# Reading the interface between a minibinder and PhnO

The surface in question belongs to PhnO from Runella. It runs along a helix near the start of the chain, with the beginning of the next helix on one side and a strand and nearby loops on the other. An 86-residue helical minibinder lies across it.

Target sequence, possibly a single domain of the protein: MPSIFLRRATPPDVTLIYSFLCELEEETFDFEQFNTIYNRNLLNPDCHYFLAFDHDRCVGYASVHAQWLLHHCGKVGEIQEMFVIPDYRSKGIGQLLIQQLFEVAQHENFEILEVTANKKRLDTHRFYERQGLERTHFKFVKKMK

Starting binder: SRERMVIKSLFAVLMKKIDEELQELLHKFFGMSPEEYEKIKKEFEEAPKKGDANKVQDYEDKFLEKFRKLSPEEKEEFEKELEKIQ

The two are predicted to dock like this:
Amino acid sequence: MPSIFLRRATPPDVTLIYSFLCELEEETFDFEQFNTIYNRNLLNPDCHYFLAFDHDRCVGYASVHAQWLLHHCGKVGEIQEMFVIPDYRSKGIGQLLIQQLFEVAQHENFEILEVTANKKRLDTHRFYERQGLERTHFKFVKKMK
Amino acid sequence: SRERMVIKSLFAVLMKKIDEELQELLHKFFGMSPEEYEKIKKEFEEAPKKGDANKVQDYEDKFLEKFRKLSPEEKEEFEKELEKIQ
């Protein structure tokens, strides 16, 4: 069993996280814009970014953003990304990462923790359902660009 | 480690497309040719498309090894020159 260490992301982690998210989203993001957003969000106490390590090797990443929402009368967390490198999948890394996000939700007194998953990623849907999240809403999207 | 954070900072500069100044720095301290530099940049761009985004960490290890072979004076100058590029 690998001994997995979790820590919060820091400014030097940007290139690794960029590469993970470009792979996850199947998109080549503009790095300058990505870097600007990342560093701004690191200063925001409502944005939480975690990395998982096997010794010196980063093997996973997860993030949650919180907002004060009137229709929930409270703070709501939205899981933004979850990524585990292919060689470490199905080894419990995703569960460690989401448990860290549950701890944030508890410490910060979230009313709800939500996630939106691409409808084609069935394994991801099953993962979240096993963690106790329920499918309750549809997401409607209009591209403005 | 602190030295790994220096290499992570180097990679952020590489992603900003500051090619001439960074290539000269890497040539001066690591003996890296322009061809090697361009190959690494291309691999950083292509790796996520191939499901291999983790490759960045292989390069971190390689550059860290080269950095650790520098003298203390060379490490200090490398960091100062890297800061000027940013």

All the structures and binding outcomes here come from computation, and none has been measured. Each round makes replacements in the binder and compares the result with the reference, the best design so far. Replacements carry forward only when a variant becomes the reference.

## Binder helices 3 and 4

Round 1. Does the variant with Pro48Phe and Asn54Ser represent an improvement in binding?

Prediction: no, a large regression. In the starting design, Pro48 on helix 3 rests against target Ser19, Cys22 and Glu23, while Asn54 on helix 4 touches target Ile85. The variant finds no reliable placement. A phenyl ring may be too bulky here, but we cannot separate the two replacements.

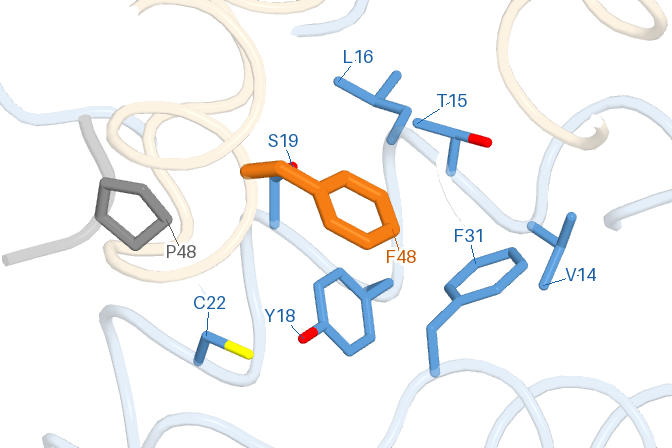
Pro48Phe, overlaid on the earlier pose near target Tyr18, Ser19 and Cys22, with the old side chain gray, the new one orange and target residues blue. Each close-up shows one of several predicted models, with close polar atoms joined by dashes; the text goes by what most predictions agree on, which may be fewer bonds.

Round 2. If the binder carried Pro48Ala and Phe63Tyr, would its binding get stronger?

Prediction: yes, it would. Ala48 leaves proline's partners and settles against target Tyr18. Binder Arg4 gains contact with target Asp56, and binder Met15 and Phe44 with target Thr15. Meanwhile, binder Phe11 and Ala12 lose their hold on Thr15, and binder Lys16 loosens from target Phe31.

A small side chain plausibly lets the binder reseat itself. Position 63 makes no lasting target contact before or after, though it could contribute indirectly. This variant becomes the reference, with both replacements.

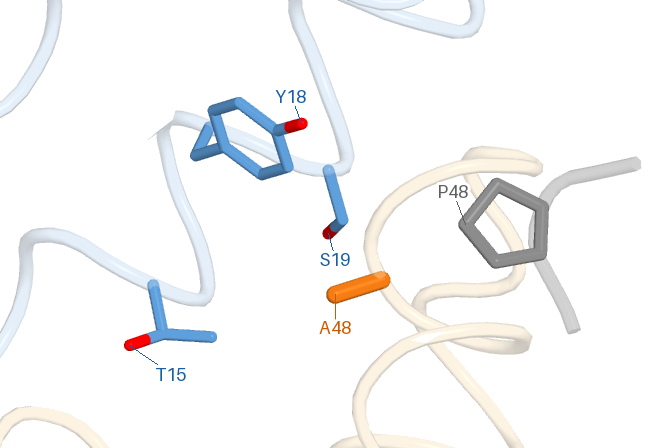
Pro48Ala near target Thr15, Tyr18 and Ser19, with the old binder overlaid on the new pose.

Round 3. How does Gln57Val alter the interaction?

Prediction: it is greatly diminished. Binder Gln57, on helix 4, lies against target Leu16, Arg57 and Cys58 and hydrogen-bonds to the Cys58 backbone. Valine is shorter, branched and unable to make that bond, which may be why no dependable pose emerges.

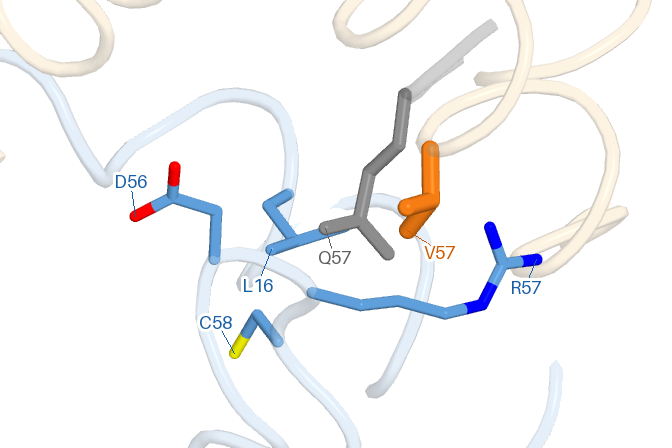
Gln57Val beside target Leu16, Arg57 and Cys58.

Round 4. After Ala48Tyr and Lys49Asn, does the binder hold the target more or less avidly?

Prediction: far less avidly, it seems. In the reference, both helix 3 residues touch target Tyr18, and Lys49 also meets target Thr28, forming a backbone hydrogen bond. The variant cannot be placed with confidence. Crowding at 48, lost reach at 49, or both could be responsible.

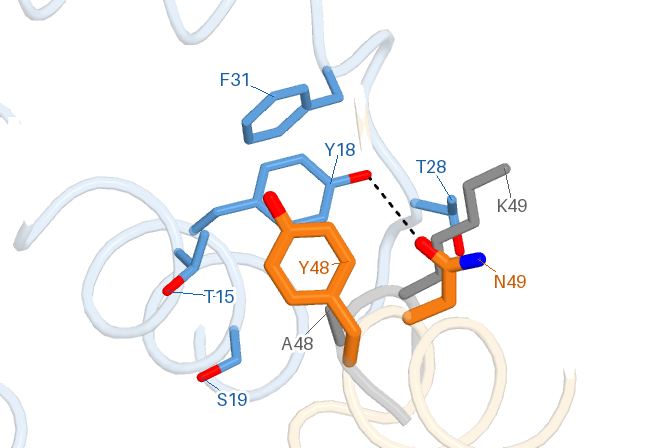
Ala48Tyr and Lys49Asn near target Tyr18, Ser19 and Thr28.

Round 5. Is Lys49Arg an improvement?

Prediction: no, binding is neither better nor worse. Arginine keeps the packing against target Tyr18 and Thr28, along with the backbone hydrogen bond. One long, positive side chain apparently serves as well as the other, and lysine stays.

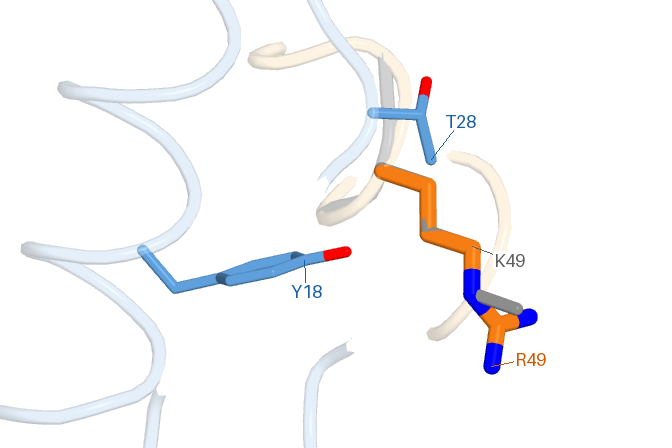
Lys49Arg beside target Tyr18 and Thr28.

Round 6. Would Asp58Gln make binding stronger?

Prediction: no, it would weaken instead. Binder Asp58, on helix 4, forms a salt bridge with target Arg57, whereas neutral glutamine finds no lasting partner. That arginine also loses its salt bridge to binder Asp61 and its packing with binder Gln57, and its hydrogen bonding with binder Asn54 rearranges. The negative charge probably helps hold the whole cluster together.

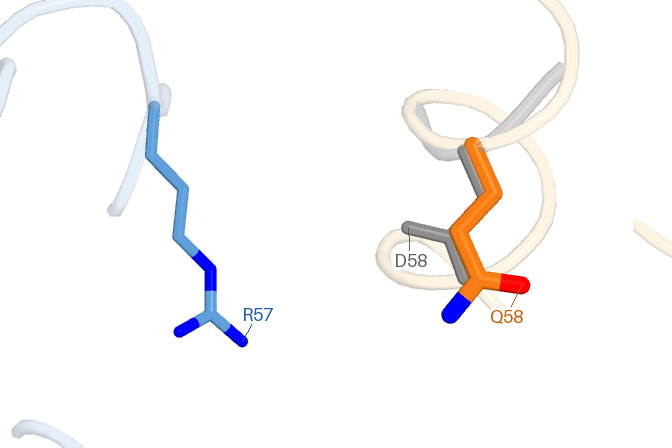
Asp58Gln beside target Arg57.

## Binder helices 1 and 3

Round 7. What does Lys16Leu do to the interaction?

Prediction: it is enhanced. Binder Lys16, on helix 1, only grazes target Phe31 and Asn35. Leucine packs against them and against target Glu32, although binder Met15 slips off target Thr15. A nonpolar side chain likely suits the exposed phenyl ring better than a flexible, charged one. Leu16 joins the reference.

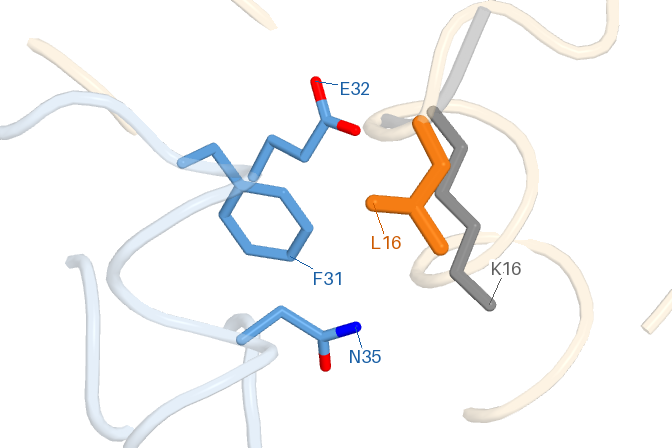
Lys16Leu beside target Phe31, Glu32 and Asn35.

Round 8. With Ala48Asn, is binding more or less avid?

Prediction: less avid, it seems. Asparagine still touches target Tyr18, so the contacts alone do not explain the decline. Perhaps its larger, polar amide is awkward to bury where a methyl group fits.

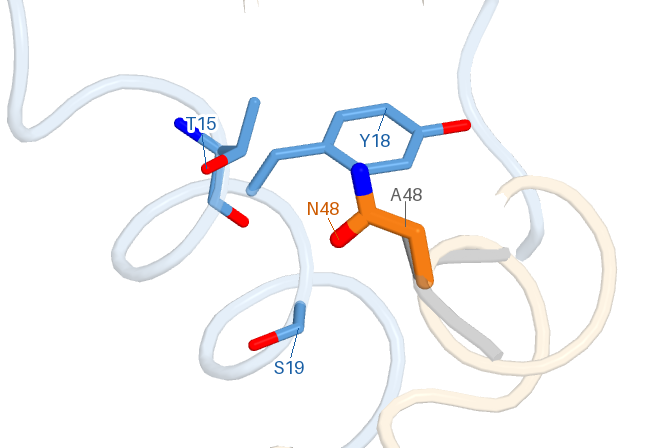
Ala48Asn near target Thr15, Tyr18 and Ser19.

Round 9. Does Ala12Ile improve binding?

Prediction: no, it is about level with the reference. Binder Ala12, on helix 1, just brushes target Val14, Thr15 and Phe31. Isoleucine packs against target Pro12, Val14 and Phe31, but binder Arg4 loses its packing with target Asp56, and binder Leu16 with target Asn35. Gains and losses may cancel, and alanine stays.

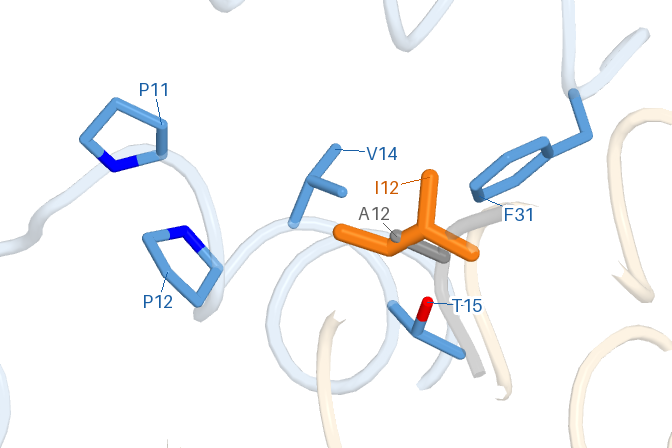
Ala12Ile near target Pro12, Val14 and Phe31.

## Around target Arg57 and Tyr18

Round 10. If the binder carried Gln57Tyr, would it bind more strongly?

Prediction: no, it would weaken sharply. Tyrosine keeps glutamine's partners, including the hydrogen bond to the target Cys58 backbone. Elsewhere, binder Ala48 gains a backbone hydrogen bond to target Ser19, binder Asn54 loses one to target Arg57, and binder Lys8 loses its salt bridge to target Asp13. The ring may fit only by shifting the binder, so preserving local contacts is not enough.

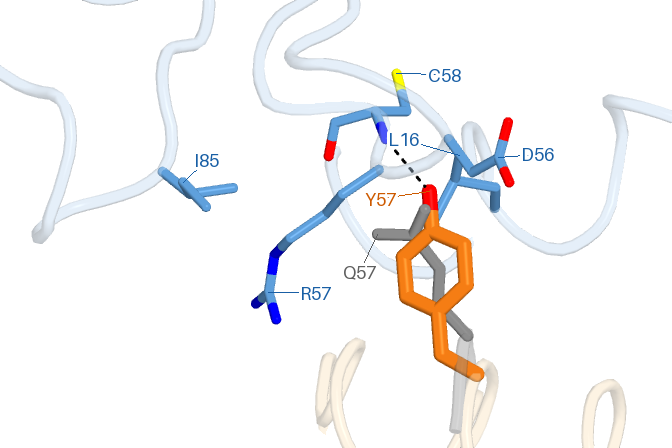
Gln57Tyr beside target Leu16, Arg57 and Cys58.

Round 11. How does Lys49Arg affect the interaction now that the binder has Leu16?

Prediction: it leaves it essentially unaltered. Arginine again reproduces lysine's contacts with target Tyr18 and Thr28, so the reference keeps lysine.

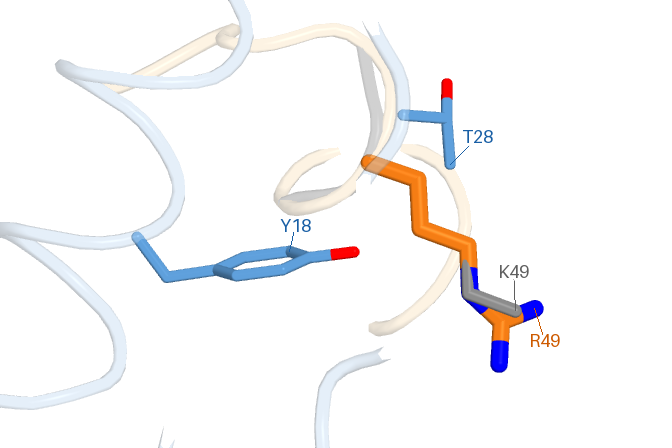
Lys49Arg with target Tyr18 and Thr28.

Round 12. After Ala53Lys and Asp58Asn, does the binder bind more or less avidly?

Prediction: much less avidly, it seems. Binder Ala53, on helix 4, touches target Phe20. Lysine adds target Leu16 and Ile85 and a salt bridge to target Glu23, while Asn58 offers target Arg57 a hydrogen bond in place of a salt bridge.

Binder Ala48 gains a backbone hydrogen bond to target Ser19, but binder Lys49 loses its bond to target Thr28, and binder Gln57 its packing on target Cys58. The lost charge at 58 echoes round 6, though bulk at 53 may also displace the binder.

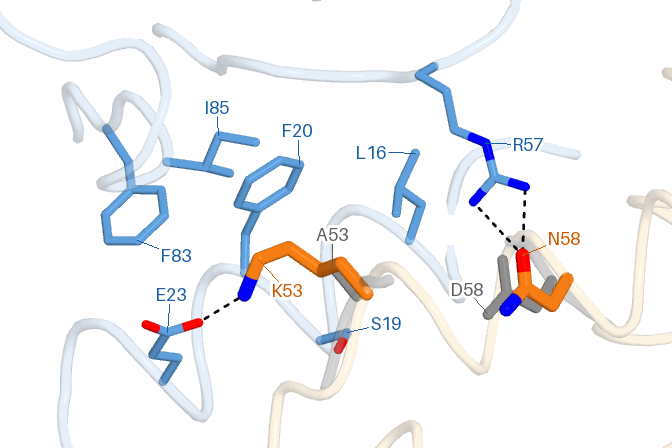
Ala53Lys and Asp58Asn near target Phe20, Glu23 and Arg57.

Round 13. Do Met15Val and Gln57Asp together represent an improvement?

Prediction: no, a large regression. Binder Met15, on helix 1, spans target Tyr18 and Phe31, while binder Gln57 reaches target Cys58. With both shortened, no convincing pose remains. Either could be the cause, but a negative charge near target Arg57 does not rescue this pair.

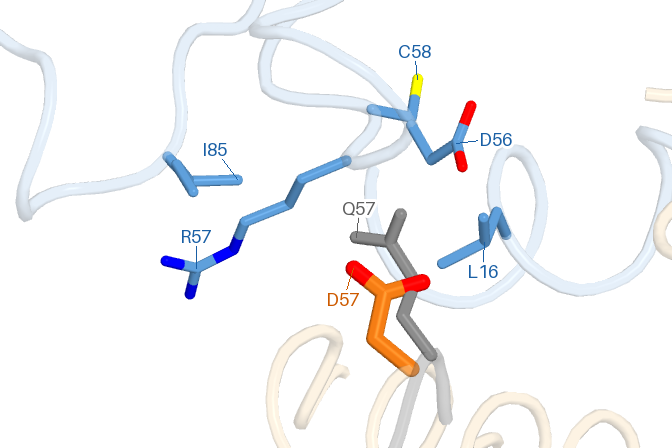
Gln57Asp near target Leu16, Arg57 and Cys58.

Round 14. Would binding get stronger with Phe11Glu and Met15Leu?

Prediction: no, it would weaken. On helix 1, Glu11 packs against target Thr15, which phenylalanine hardly reached. Leu15 keeps target Phe31 but trades Tyr18 for Thr15. Binder Asn54 gains a hydrogen bond to target Asp87, and binder Leu16 loses target Asn35. Methionine's reach to Tyr18 may matter, though the new charge at 11 could also be costly.

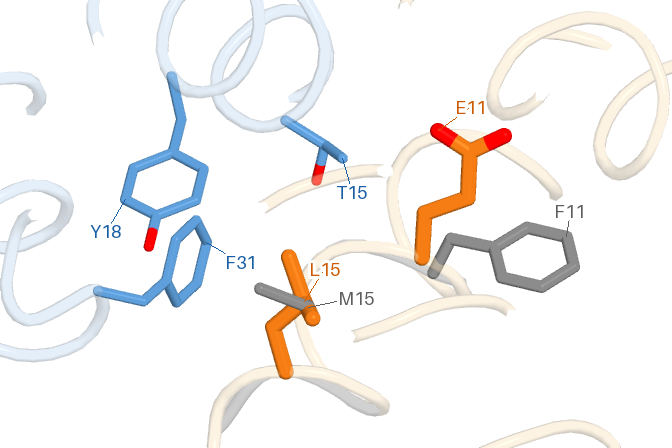
Met15Leu and Phe11Glu near target Thr15, Tyr18 and Phe31.

Round 15. How do Met5Gln and Gln57Leu alter the interaction?

Prediction: it is strongly diminished. On helix 1, position 5 exchanges packing on target Pro12 for hydrogen bonds to target Arg7 and Thr10. Leu57 still touches target Leu16 and Arg57 but loses Cys58, having no polar tip to bond with its backbone. Earlier rounds make position 57 the likelier cause, without clearing position 5.

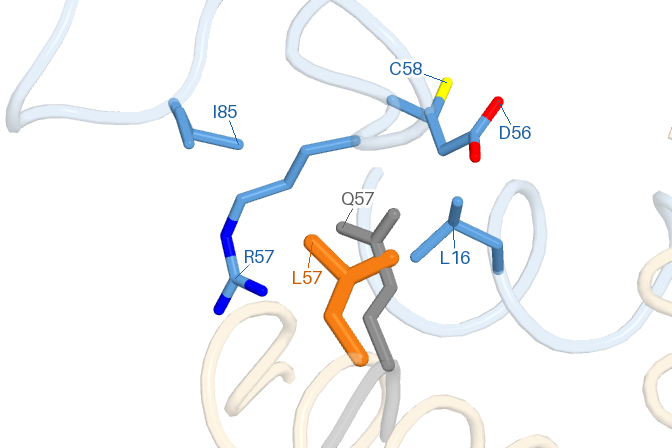
Gln57Leu beside target Leu16, Arg57 and Cys58.

Round 16. After Gln57Ala alone, is binding more or less avid?

Prediction: far less avid, it seems. Alanine touches only target Arg57. As with tyrosine, the salt bridge from binder Lys8 to target Asp13 disappears, as does the backbone hydrogen bond between binder Asn54 and target Arg57. Glutamine seems to combine length, slenderness and hydrogen bonding in a way none of its substitutes matches.

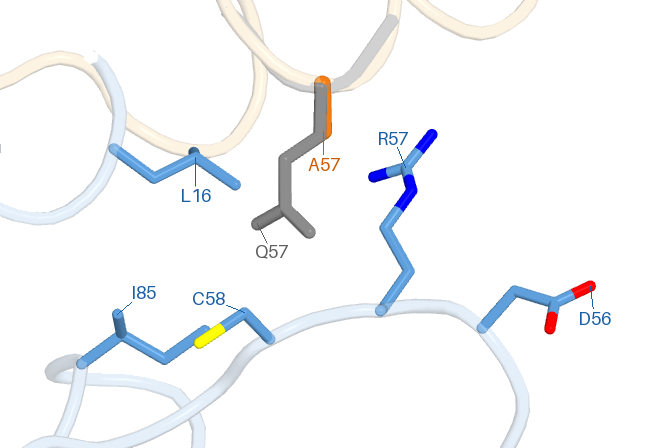
Gln57Ala near target Leu16, Arg57 and Cys58.

## Around target Thr15

Round 17. Is Ala12Leu an improvement?

Prediction: no, binding is neither better nor worse. Leucine turns alanine's glancing contacts with target Val14 and Phe31 into real packing. Yet binder Arg4 loses its packing and salt bridge with target Asp56, and binder Leu16 loses target Asn35. As with isoleucine, the bulk seems to trade one contact for another, and alanine stays.

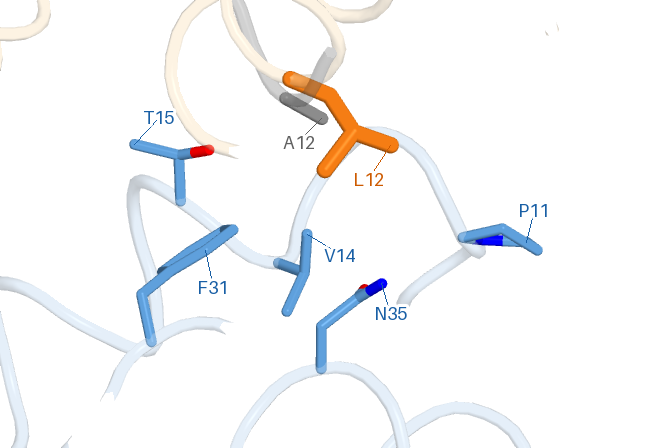
Ala12Leu near target Val14, Phe31 and Asn35.

Round 18. If the binder carried Phe44Leu and Ala48Pro, would it bind more strongly?

Prediction: no, it would weaken greatly. On helix 3, Leu44 loses phenylalanine's contact with target Thr15, and Pro48 leaves target Tyr18 for Ser19, Cys22 and Glu23. Starting contacts return, including backbone hydrogen bonds from binder Ala12 to target Thr15 and binder Asp52 to target Glu23. Binder Arg4, Leu16 and Lys49 lose their packing on target Asp56, Asn35 and Tyr18, respectively.

This resembles round 2 in reverse, suggesting that position 48 steers the pose, although Phe44Leu may share responsibility.

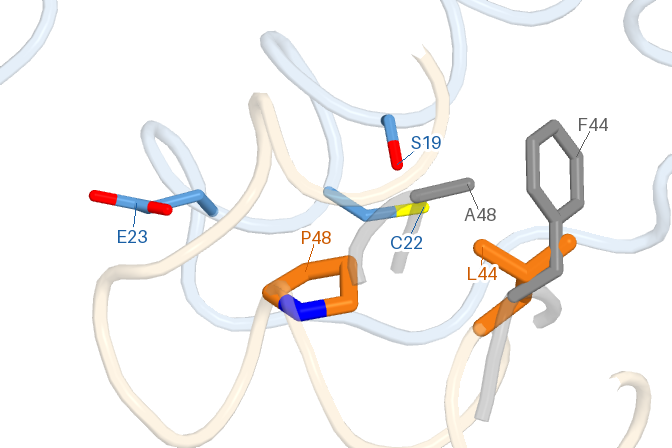
Ala48Pro and Phe44Leu near target Ser19, Cys22 and Glu23, with the old binder overlaid on the new pose.

## The whole interface

The best design is the reference from round 7, carrying Lys16Leu, Pro48Ala and Phe63Tyr. Its interface is modelled with confidence, and it is predicted to bind far better than the starting design.

Final binder: SRERMVIKSLFAVLMLKIDEELQELLHKFFGMSPEEYEKIKKEFEEAAKKGDANKVQDYEDKYLEKFRKLSPEEKEEFEKELEKIQ

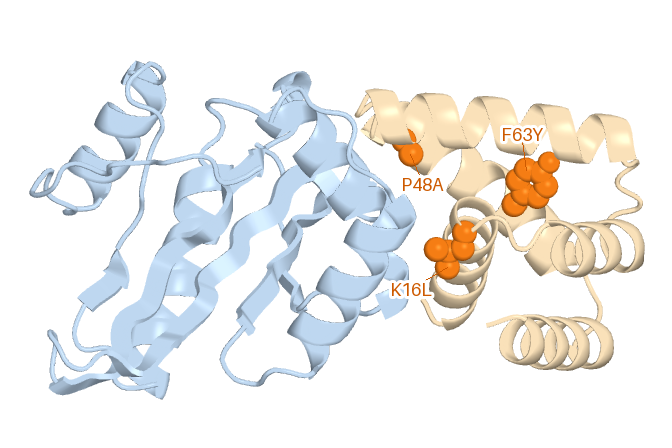
The final complex, with the target pale blue, the binder pale orange and side chains that differ from the start as orange spheres.

What, then, does this target want? On helix 4, the predictions favor glutamine at 57, reaching the target Cys58 backbone, and a negative charge at 58, joining binder Asp61 against target Arg57. On helix 3, they favor a small alanine at 48 against target Tyr18, with lysine or arginine at 49. On helix 1, they favor nonpolar leucine at 16 against target Phe31.

Binder Met5, Met15, Phe44 and Ala53 supply further packing and seem worth keeping, though each was replaced only alongside another residue. Binder Arg4 and Lys8, never varied, form salt bridges with target Asp56 and Asp13.

The predictions argue against replacing binder Gln57, neutralizing Asp58, or putting proline or larger side chains at 48, and extra nonpolar bulk at 12 brings no computed gain. A new contact appears to help only when the rest of the interface can accommodate it.